The target was the CRISPR-associated endonuclease Cas2 from Fusobacterium.

Target sequence: MKYIISYDISNNIKRKEFSIFLISNNFIRIQKSIFLGEIKKEFLLEKTLIFNSFLNNKNDSLFICPLCCEDLYKSYFLGKTFDLDNFDSFKQFILF

Starting nanobody, numbered sequentially along its chain: EVQLVESGGGLVQAGGSLRLSCVASGIPFEEDALAWYRQPPGNERDWVATIWGTKTMYADSVKGRFTVSRDNAKNTLYLQMNSLEPEDTATYYCWDYDTDIWGQGTLVTVSS

Folding the sequences together gives this model.
């Protein structure tokens, strides 16, 4: 299943560590703090314990949203597209 | 201004070794997180290894066989690839996380 992971992490080092961790789990950066990836539900539950370890104050937050393929195909993306052109699984974003 | 240029790819027999280089310009090389990716023919681009400060991270498929390193004086990122297998055949790319700049890639072909 595809997921969007969006985060607001105040510590600069932890924020970079979290993004590198997402990259090592085959998530693709679509904005500075927003990643898109495909993962099984069982594996996602296991990863949520690790995700919490990056949140070290009350001001940090993590948003994880499942996406079906139909909703992804209907999505719009304007401006900088980061690495989308380099990953075939995500080519179908609409650009203006 | 920012450029990443890979080299060192080629044809190698299974079990052999290659060292890839990525020369960087226009970045604060020592401070940046740098990574290797590979794209097998007809497949998605996959993460291989990352170096940031003293930390190195590897994909499970290459752990123990590949080593990422850097020479800060030469602004050069390396990937030492040992015990190569046909499944390692891919175009290898270097990538700078902080600038989101990719190299043009270098082809590695591992024959059986």
């Amino acid at each position: 299943m595809k997921y969007i992971i969006s985060y607001d992490i105040s510590n600069n080092i932890k924020r970079k560590e979290f993004s590198i961790f997402l990259i090592s789990n085959n998530f693709i950066r679509i904005q500075k703090s927003i990643f898109l990836g495909e993962i099984k539900k069982e594996f996602l539950l296991e990863k949520t314990l690790i995700f919490n370890s990056f949140l070290n104050n009350k001001n940090d937050s993590l948003f994880i949203c499942p996406l079906c393929c139909e909703d992804l195909y209907k999505s719009y993306f304007l401006g900088k597209t980061f690495d989308l052109d380099n990953f075939d699984s995500f080519k179908q974003f609409i650009l203006f | 201004e920012v450029q990443l240029v890979e080299s060192g790819g080629g044809l190698v027999q299974a079990g052999g070794s290659l060292r890839l280089s990525c020369v960087a310009s226009g970045i604060p090389f020592e401070e940046d997180a740098l990574a290797w990716y590979r794209q097998p023919p007809g497949n998605e681009r996959d993460w291989v290894a990352t170096i940031w400060g003293t930390k190195t991270m590897y994909a499970d498929s290459v752990k123990g066989r590949f080593t990422v390193s850097r020479d800060n004086a030469k602004n050069t990122l390396y990937l030492q690839m040992n015990s190569l297998e046909p499944e390692d055949t891919a175009t290898y790319y270097c990538w700078d996380y902080d600038t989101d700049i990719w190299g043009q890639g270098t082809l590695v072909t591992v024959s059986s």

All structures and binding outcomes here were computed, and none was measured.

The first mutant combined D32N, W52E and Y97G. Asp32 in CDR1 had grazed target Lys16, Trp52 in CDR2 had covered target Lys16, Glu17 and Ile20, and Tyr97 in CDR3 had lain against target Lys16, Ile23 and Arg29 while hydrogen-bonding to Ser19. This binder was predicted to fall far short of the incumbent, the starting design. No reliable complex emerged, plausibly because two aromatic rings had left the target's helix.

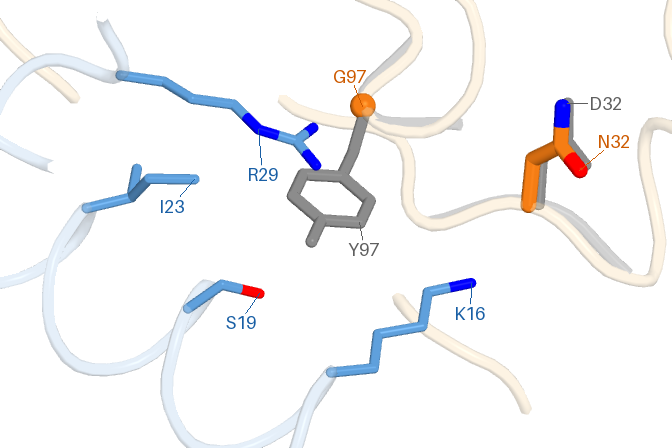
Y97G and D32N on the earlier pose near target Lys16, Ser19, Ile23 and Arg29, with old side chains gray, new ones orange and target residues blue. Dashes in these pictures mark polar contacts in a single prediction; the description keeps to bonds found in a majority of the models.

D100L replaced a CDR3 aspartate that rested against target Phe82, close to the like-charged Asp83. It rendered the binder far less potent in the prediction, with no dependable pose. Leucine removed the charge but could not hydrogen-bond, which this spot may have required.

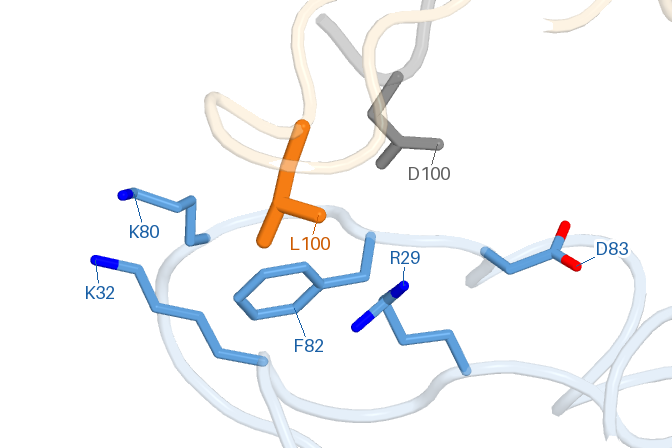
D100L near target Phe82 and Asp83.

D100N exchanged the same aspartate for its neutral amide. The variant's modelled binding outperformed the incumbent's, and it took over. Asn100 hydrogen-bonded to target Asn86, and binder Thr50 gained a bond to target Ser24. Asparagine probably relieved the repulsion from Asp83 while staying polar.

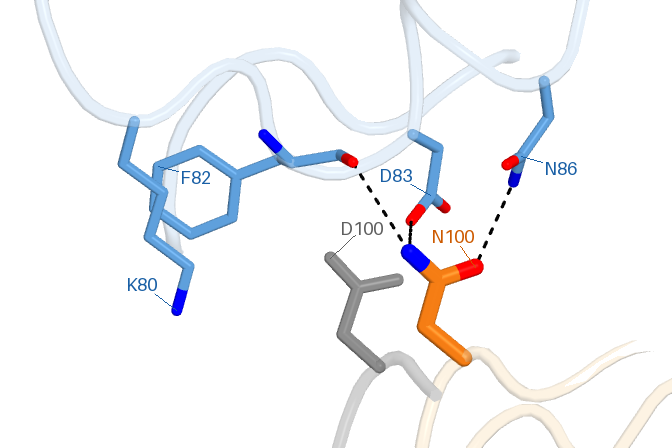
D100N near target Phe82, Asp83 and Asn86.

Next came A33F, W95Y and Y97Q. Ala33 had touched target Ile20, Trp95 had met target Ile23 and Asp83, and Tyr97 had bonded to target Ser19 and Arg29. Introducing these swaps sharply decreased predicted affinity and left no credible pose. Phenylalanine may have crowded Ile20, though no swap was isolated.

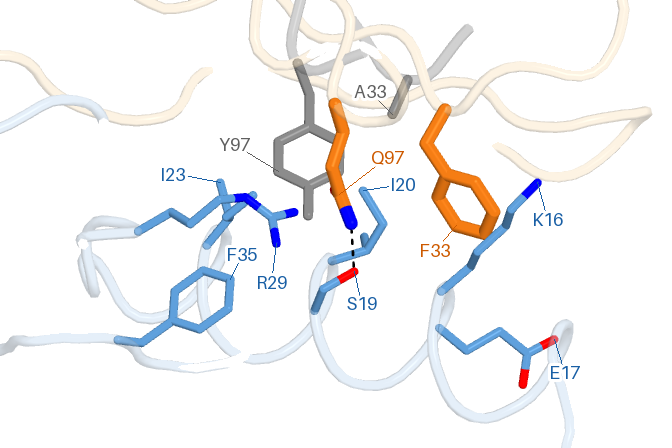
Y97Q and A33F near target Ser19, Ile20, Ile23 and Arg29.

G53R altered a CDR2 glycine without lasting target contact, while N100E replaced the amide bonded to target Asn86. This binder was predicted to underperform the incumbent. Arg53 found no stable partner. Glu100 formed a salt bridge with target Lys80, but the binder's Asn100 and Trp102 bonds to Asn86 were gone, perhaps a poor trade.

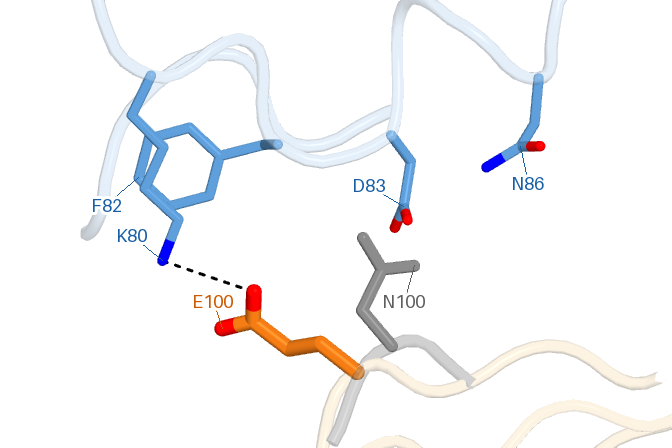
N100E near target Lys80, Asp83 and Asn86.

K55L, Y97Q and N100D replaced, respectively, a CDR2 salt bridge to target Glu17, the ring over target Ile20 and Ile23, and the bond to target Asn86. They rendered the binder neither more nor less potent in the model, so the incumbent stayed. Leu55 settled against Ile20, Gln97 kept a bond to target Ser19, and Asp100 again faced target Asp83. Gains and losses may have cancelled.

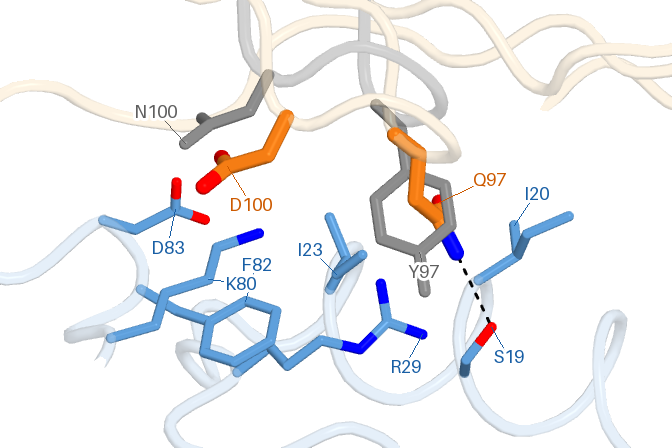
Y97Q and N100D near target Ser19, Ile23 and Asp83.

G53R then appeared alone, at the glycine that had no steady partner. Its computed binding underperformed the incumbent's. Arg53 only brushed target Ile13, and binder Thr50 lost its bond to target Ser24. This swap could therefore have explained the earlier decline alongside N100E.

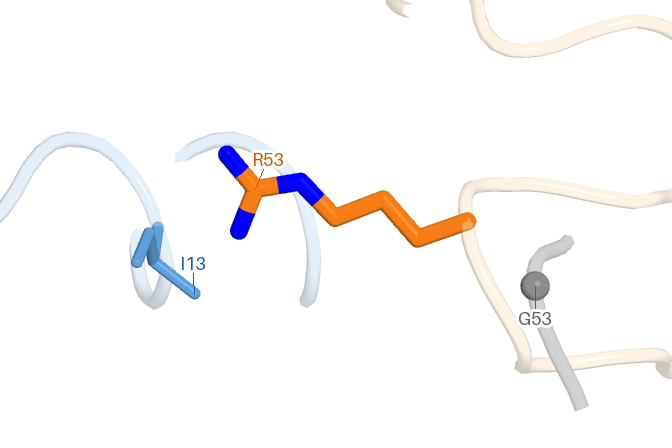
G53R near target Ile13.

Y97F removed the hydroxyl from the tyrosine bonded to target Ser19 and Arg29, and D98I removed a CDR3 salt bridge to target Lys16. Introducing the pair greatly decreased predicted affinity, and the complex could not be modelled with confidence. Both side chains had lost their polar groups, so either might have been responsible.

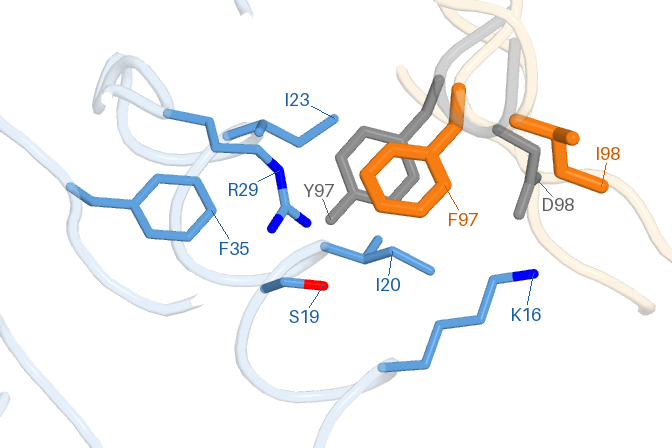
Y97F and D98I on the earlier pose near target Lys16, Ser19 and Arg29.

D32H changed a residue then without a regular partner, and Y97L replaced that same tyrosine. The binder was predicted to trail the incumbent badly and had no trustworthy pose. Leucine, like phenylalanine, could not bond to target Ser19, though histidine may have contributed.

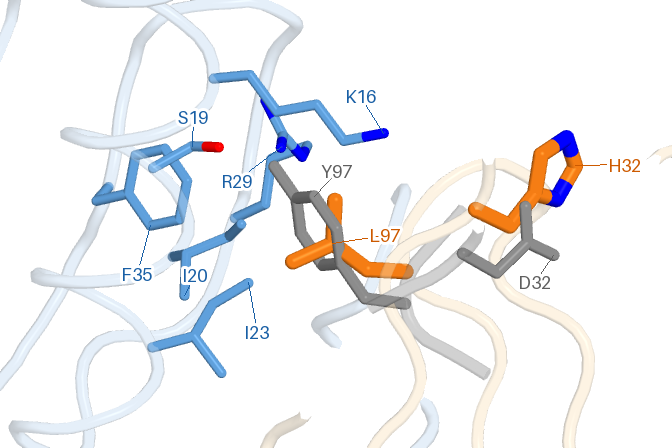
Y97L and D32H near target Lys16, Ser19 and Ile23.

G53R returned with M57L and Y97Q. Gly53 had been free of the target, Met57 in CDR2 had leaned on target Ser24, and Tyr97 had bonded to target Ser19 and Arg29. The swaps rendered the binder more potent in the prediction, making it the incumbent. Gln97 retained the Ser19 bond, suggesting that the ring was dispensable. Arg53 skimmed target Ile13, Leu57 skimmed target Ile20 and Ser24, and binder Trp102 gained a bond to target Asp83. These contacts did not clearly explain the gain.

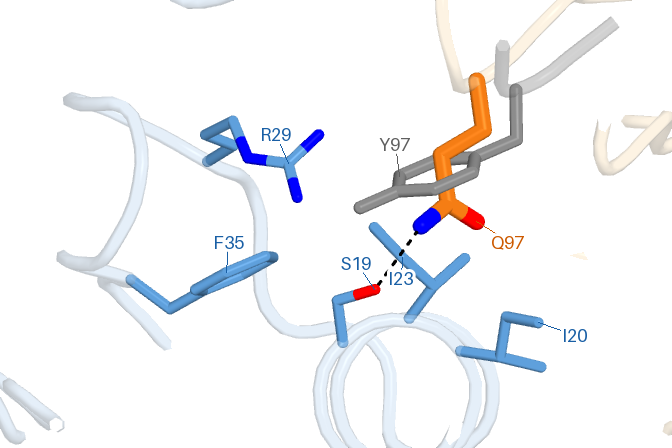
Y97Q near target Ser19, Ile23 and Arg29.

D32N alone neutralized the aspartate that grazed target Lys16. The variant's predicted binding paralleled the incumbent's, and it was not kept. Asn32 made the same glancing contact, so the charge apparently mattered little.

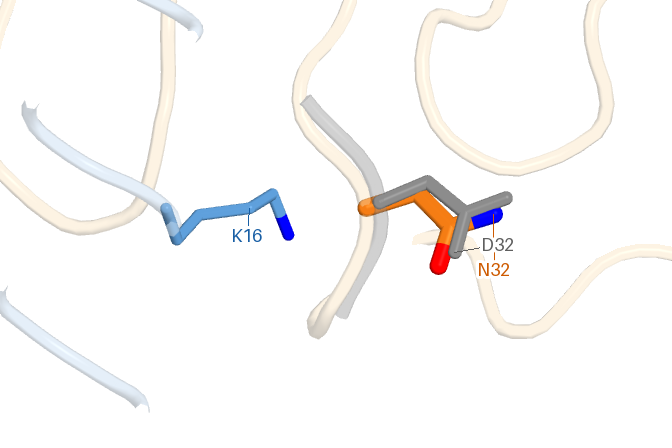
D32N near target Lys16.

A33T, L57I and D98T changed the alanine against target Ile20, the leucine skimming target Ile20 and Ser24, and the aspartate paired with target Lys16. Introducing them decreased computed affinity steeply, leaving no convincing pose. The lost salt bridge was one suspect, and crowding by the branched side chains another.

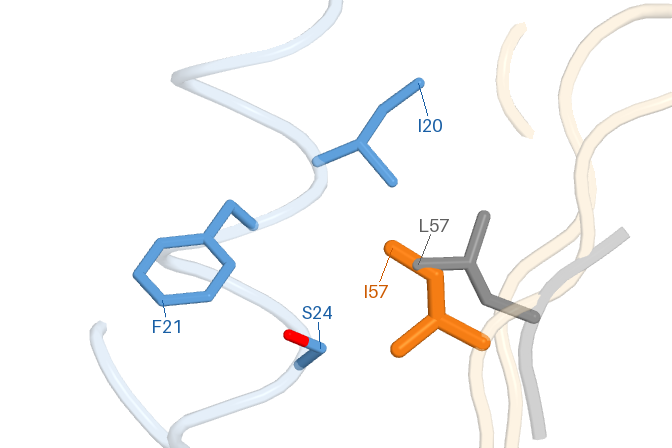
L57I near target Ile20, Phe21 and Ser24.

E31D, D32Y and A33V all fell in CDR1, where Glu31 had made a backbone hydrogen bond with target Lys16, Asp32 had grazed it, and Ala33 had touched target Ile20. This binder was predicted to underperform the incumbent by a wide margin. Yet Asp31 kept the bond and added a salt bridge to Lys16, Val33 still met Ile20, and only Tyr32 lacked a partner. The contacts left the loss unexplained.

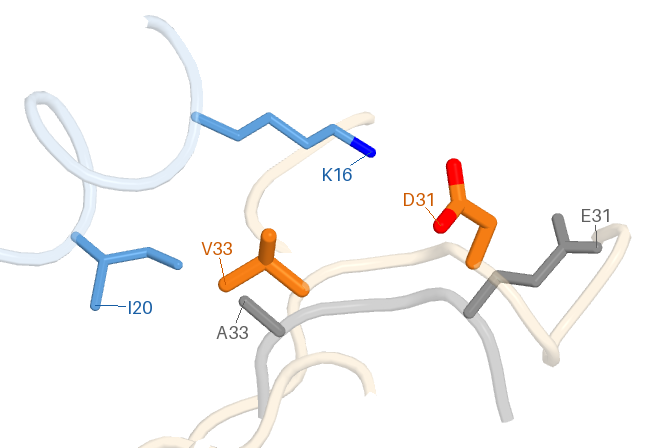
A33V and E31D near target Lys16 and Ile20.

D32N was then paired with K55L, changing the residue grazing target Lys16 and the lysine bridged to target Glu17. The pair rendered the binder more potent in the model, and this mutant became the incumbent. Leu55 and binder Thr50 now lay against target Ile20, while binder Asn100 and Trp102 bonded to target Asn86. Since D32N alone had been neutral, K55L probably drove the gain, with nonpolar cover of Ile20 worth more than an exposed salt bridge.

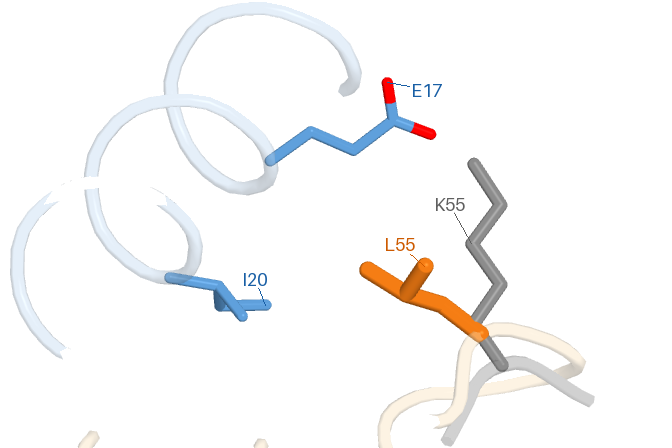
K55L near target Glu17 and Ile20.

E31D, N32S and L57Q altered the two CDR1 residues at target Lys16 and the leucine near target Ile20 and Ser24. The variant's predicted binding fell far below the incumbent's. Asp31 kept its backbone bond, Ser32 lost touch, and Gln57 hydrogen-bonded to Ser24. Elsewhere, the binder's bonds to target Asn86 vanished, which may have outweighed the new one.

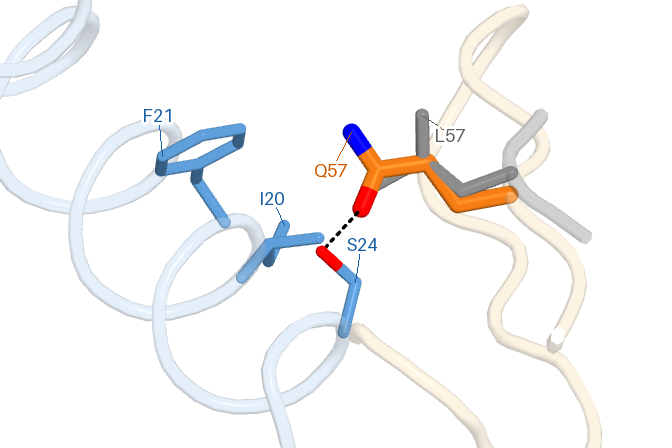
L57Q near target Ile20, Phe21 and Ser24.

Q97S and N100S shortened two CDR3 amides. Gln97 had bonded to target Ser19 and touched Ile23, while Asn100 had bonded to target Asp83, Asn86 and the Phe82 backbone. Introducing the serines greatly decreased modelled affinity. Ser97 made only faint contacts and Ser100 merely rested against Phe82, so serine was probably too short to keep those bonds.

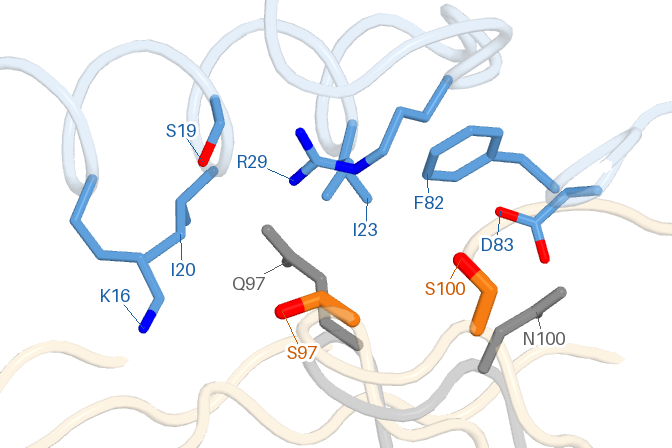
N100S and Q97S near target Ser19, Ile23, Phe82 and Asp83.

L57W enlarged the leucine skimming target Ile20 and Ser24, and W95F shrank the tryptophan against target Ile23. This binder was predicted to underperform the incumbent severely, without a reliable pose. Crowding at 57 or poorer cover of Ile23 could have been the cause.

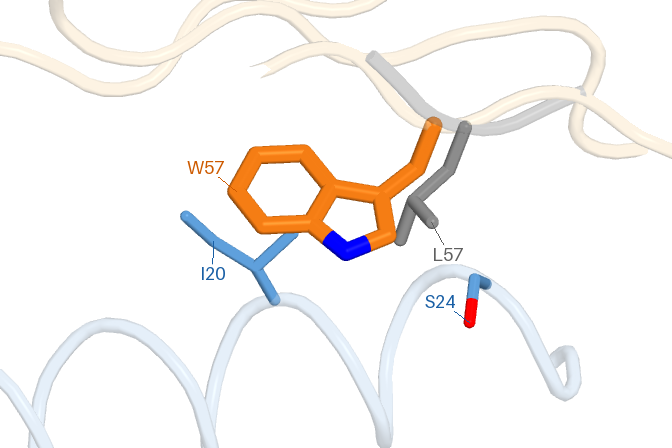
L57W near target Ile20 and Ser24.

A33V and L55Q changed residues touching target Ile20, while D98I removed the salt bridge to target Lys16. They rendered the binder far less potent in the prediction, and no credible complex formed. Disturbing both the nonpolar patch and the charge pair was the likely cost.

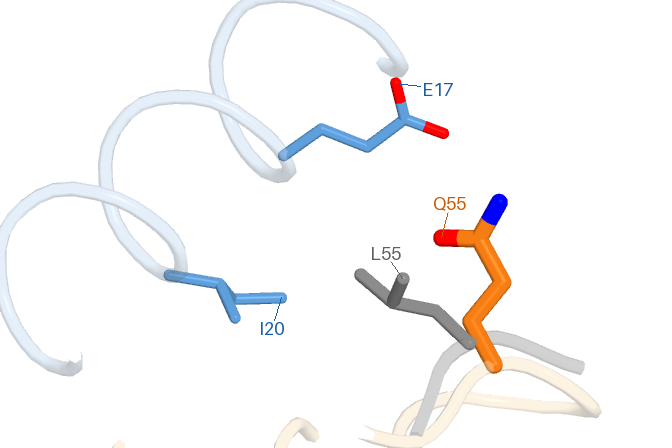
L55Q on the earlier pose near target Glu17 and Ile20.

The best design overall carried D32N, G53R, K55L, M57L, Y97Q and D100N. It was predicted to bind far better than the start, with moderate confidence in its interface.

Final sequence: EVQLVESGGGLVQAGGSLRLSCVASGIPFEENALAWYRQPPGNERDWVATIWRTLTLYADSVKGRFTVSRDNAKNTLYLQMNSLEPEDTATYYCWDQDTNIWGQGTLVTVSS

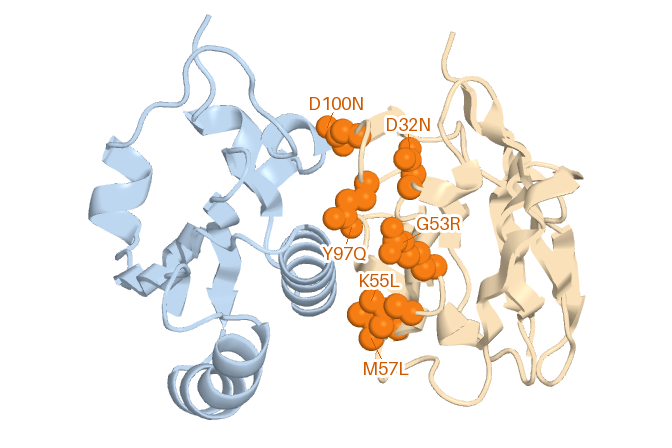
The final complex, with the target pale blue, the binder pale orange and side chains that differ from the start as orange spheres.

The predictions favored a binder that covered the target's helical Ile20 and Ile23 with nonpolar side chains: small Ala33, Leu55, and the large rings of Trp52 and Trp95. Around that patch they favored polar partners, with binder Asp98 pairing with target Lys16, and glutamine or tyrosine at 97 reaching target Ser19. At the target's Phe82 to Ser89 stretch, the clearest preference was for neutral, hydrogen-bonding asparagine at binder position 100, supported by framework Trp102 and Glu44.

The predictions argued against leucine or an acid at 100. They also disfavored enlarging Ala33, replacing Trp52, Trp95 or Asp98, and putting a very short or nonpolar side chain at 97, although those swaps were only tried in combination. A new salt bridge or hydrogen bond did not by itself ensure better predicted binding.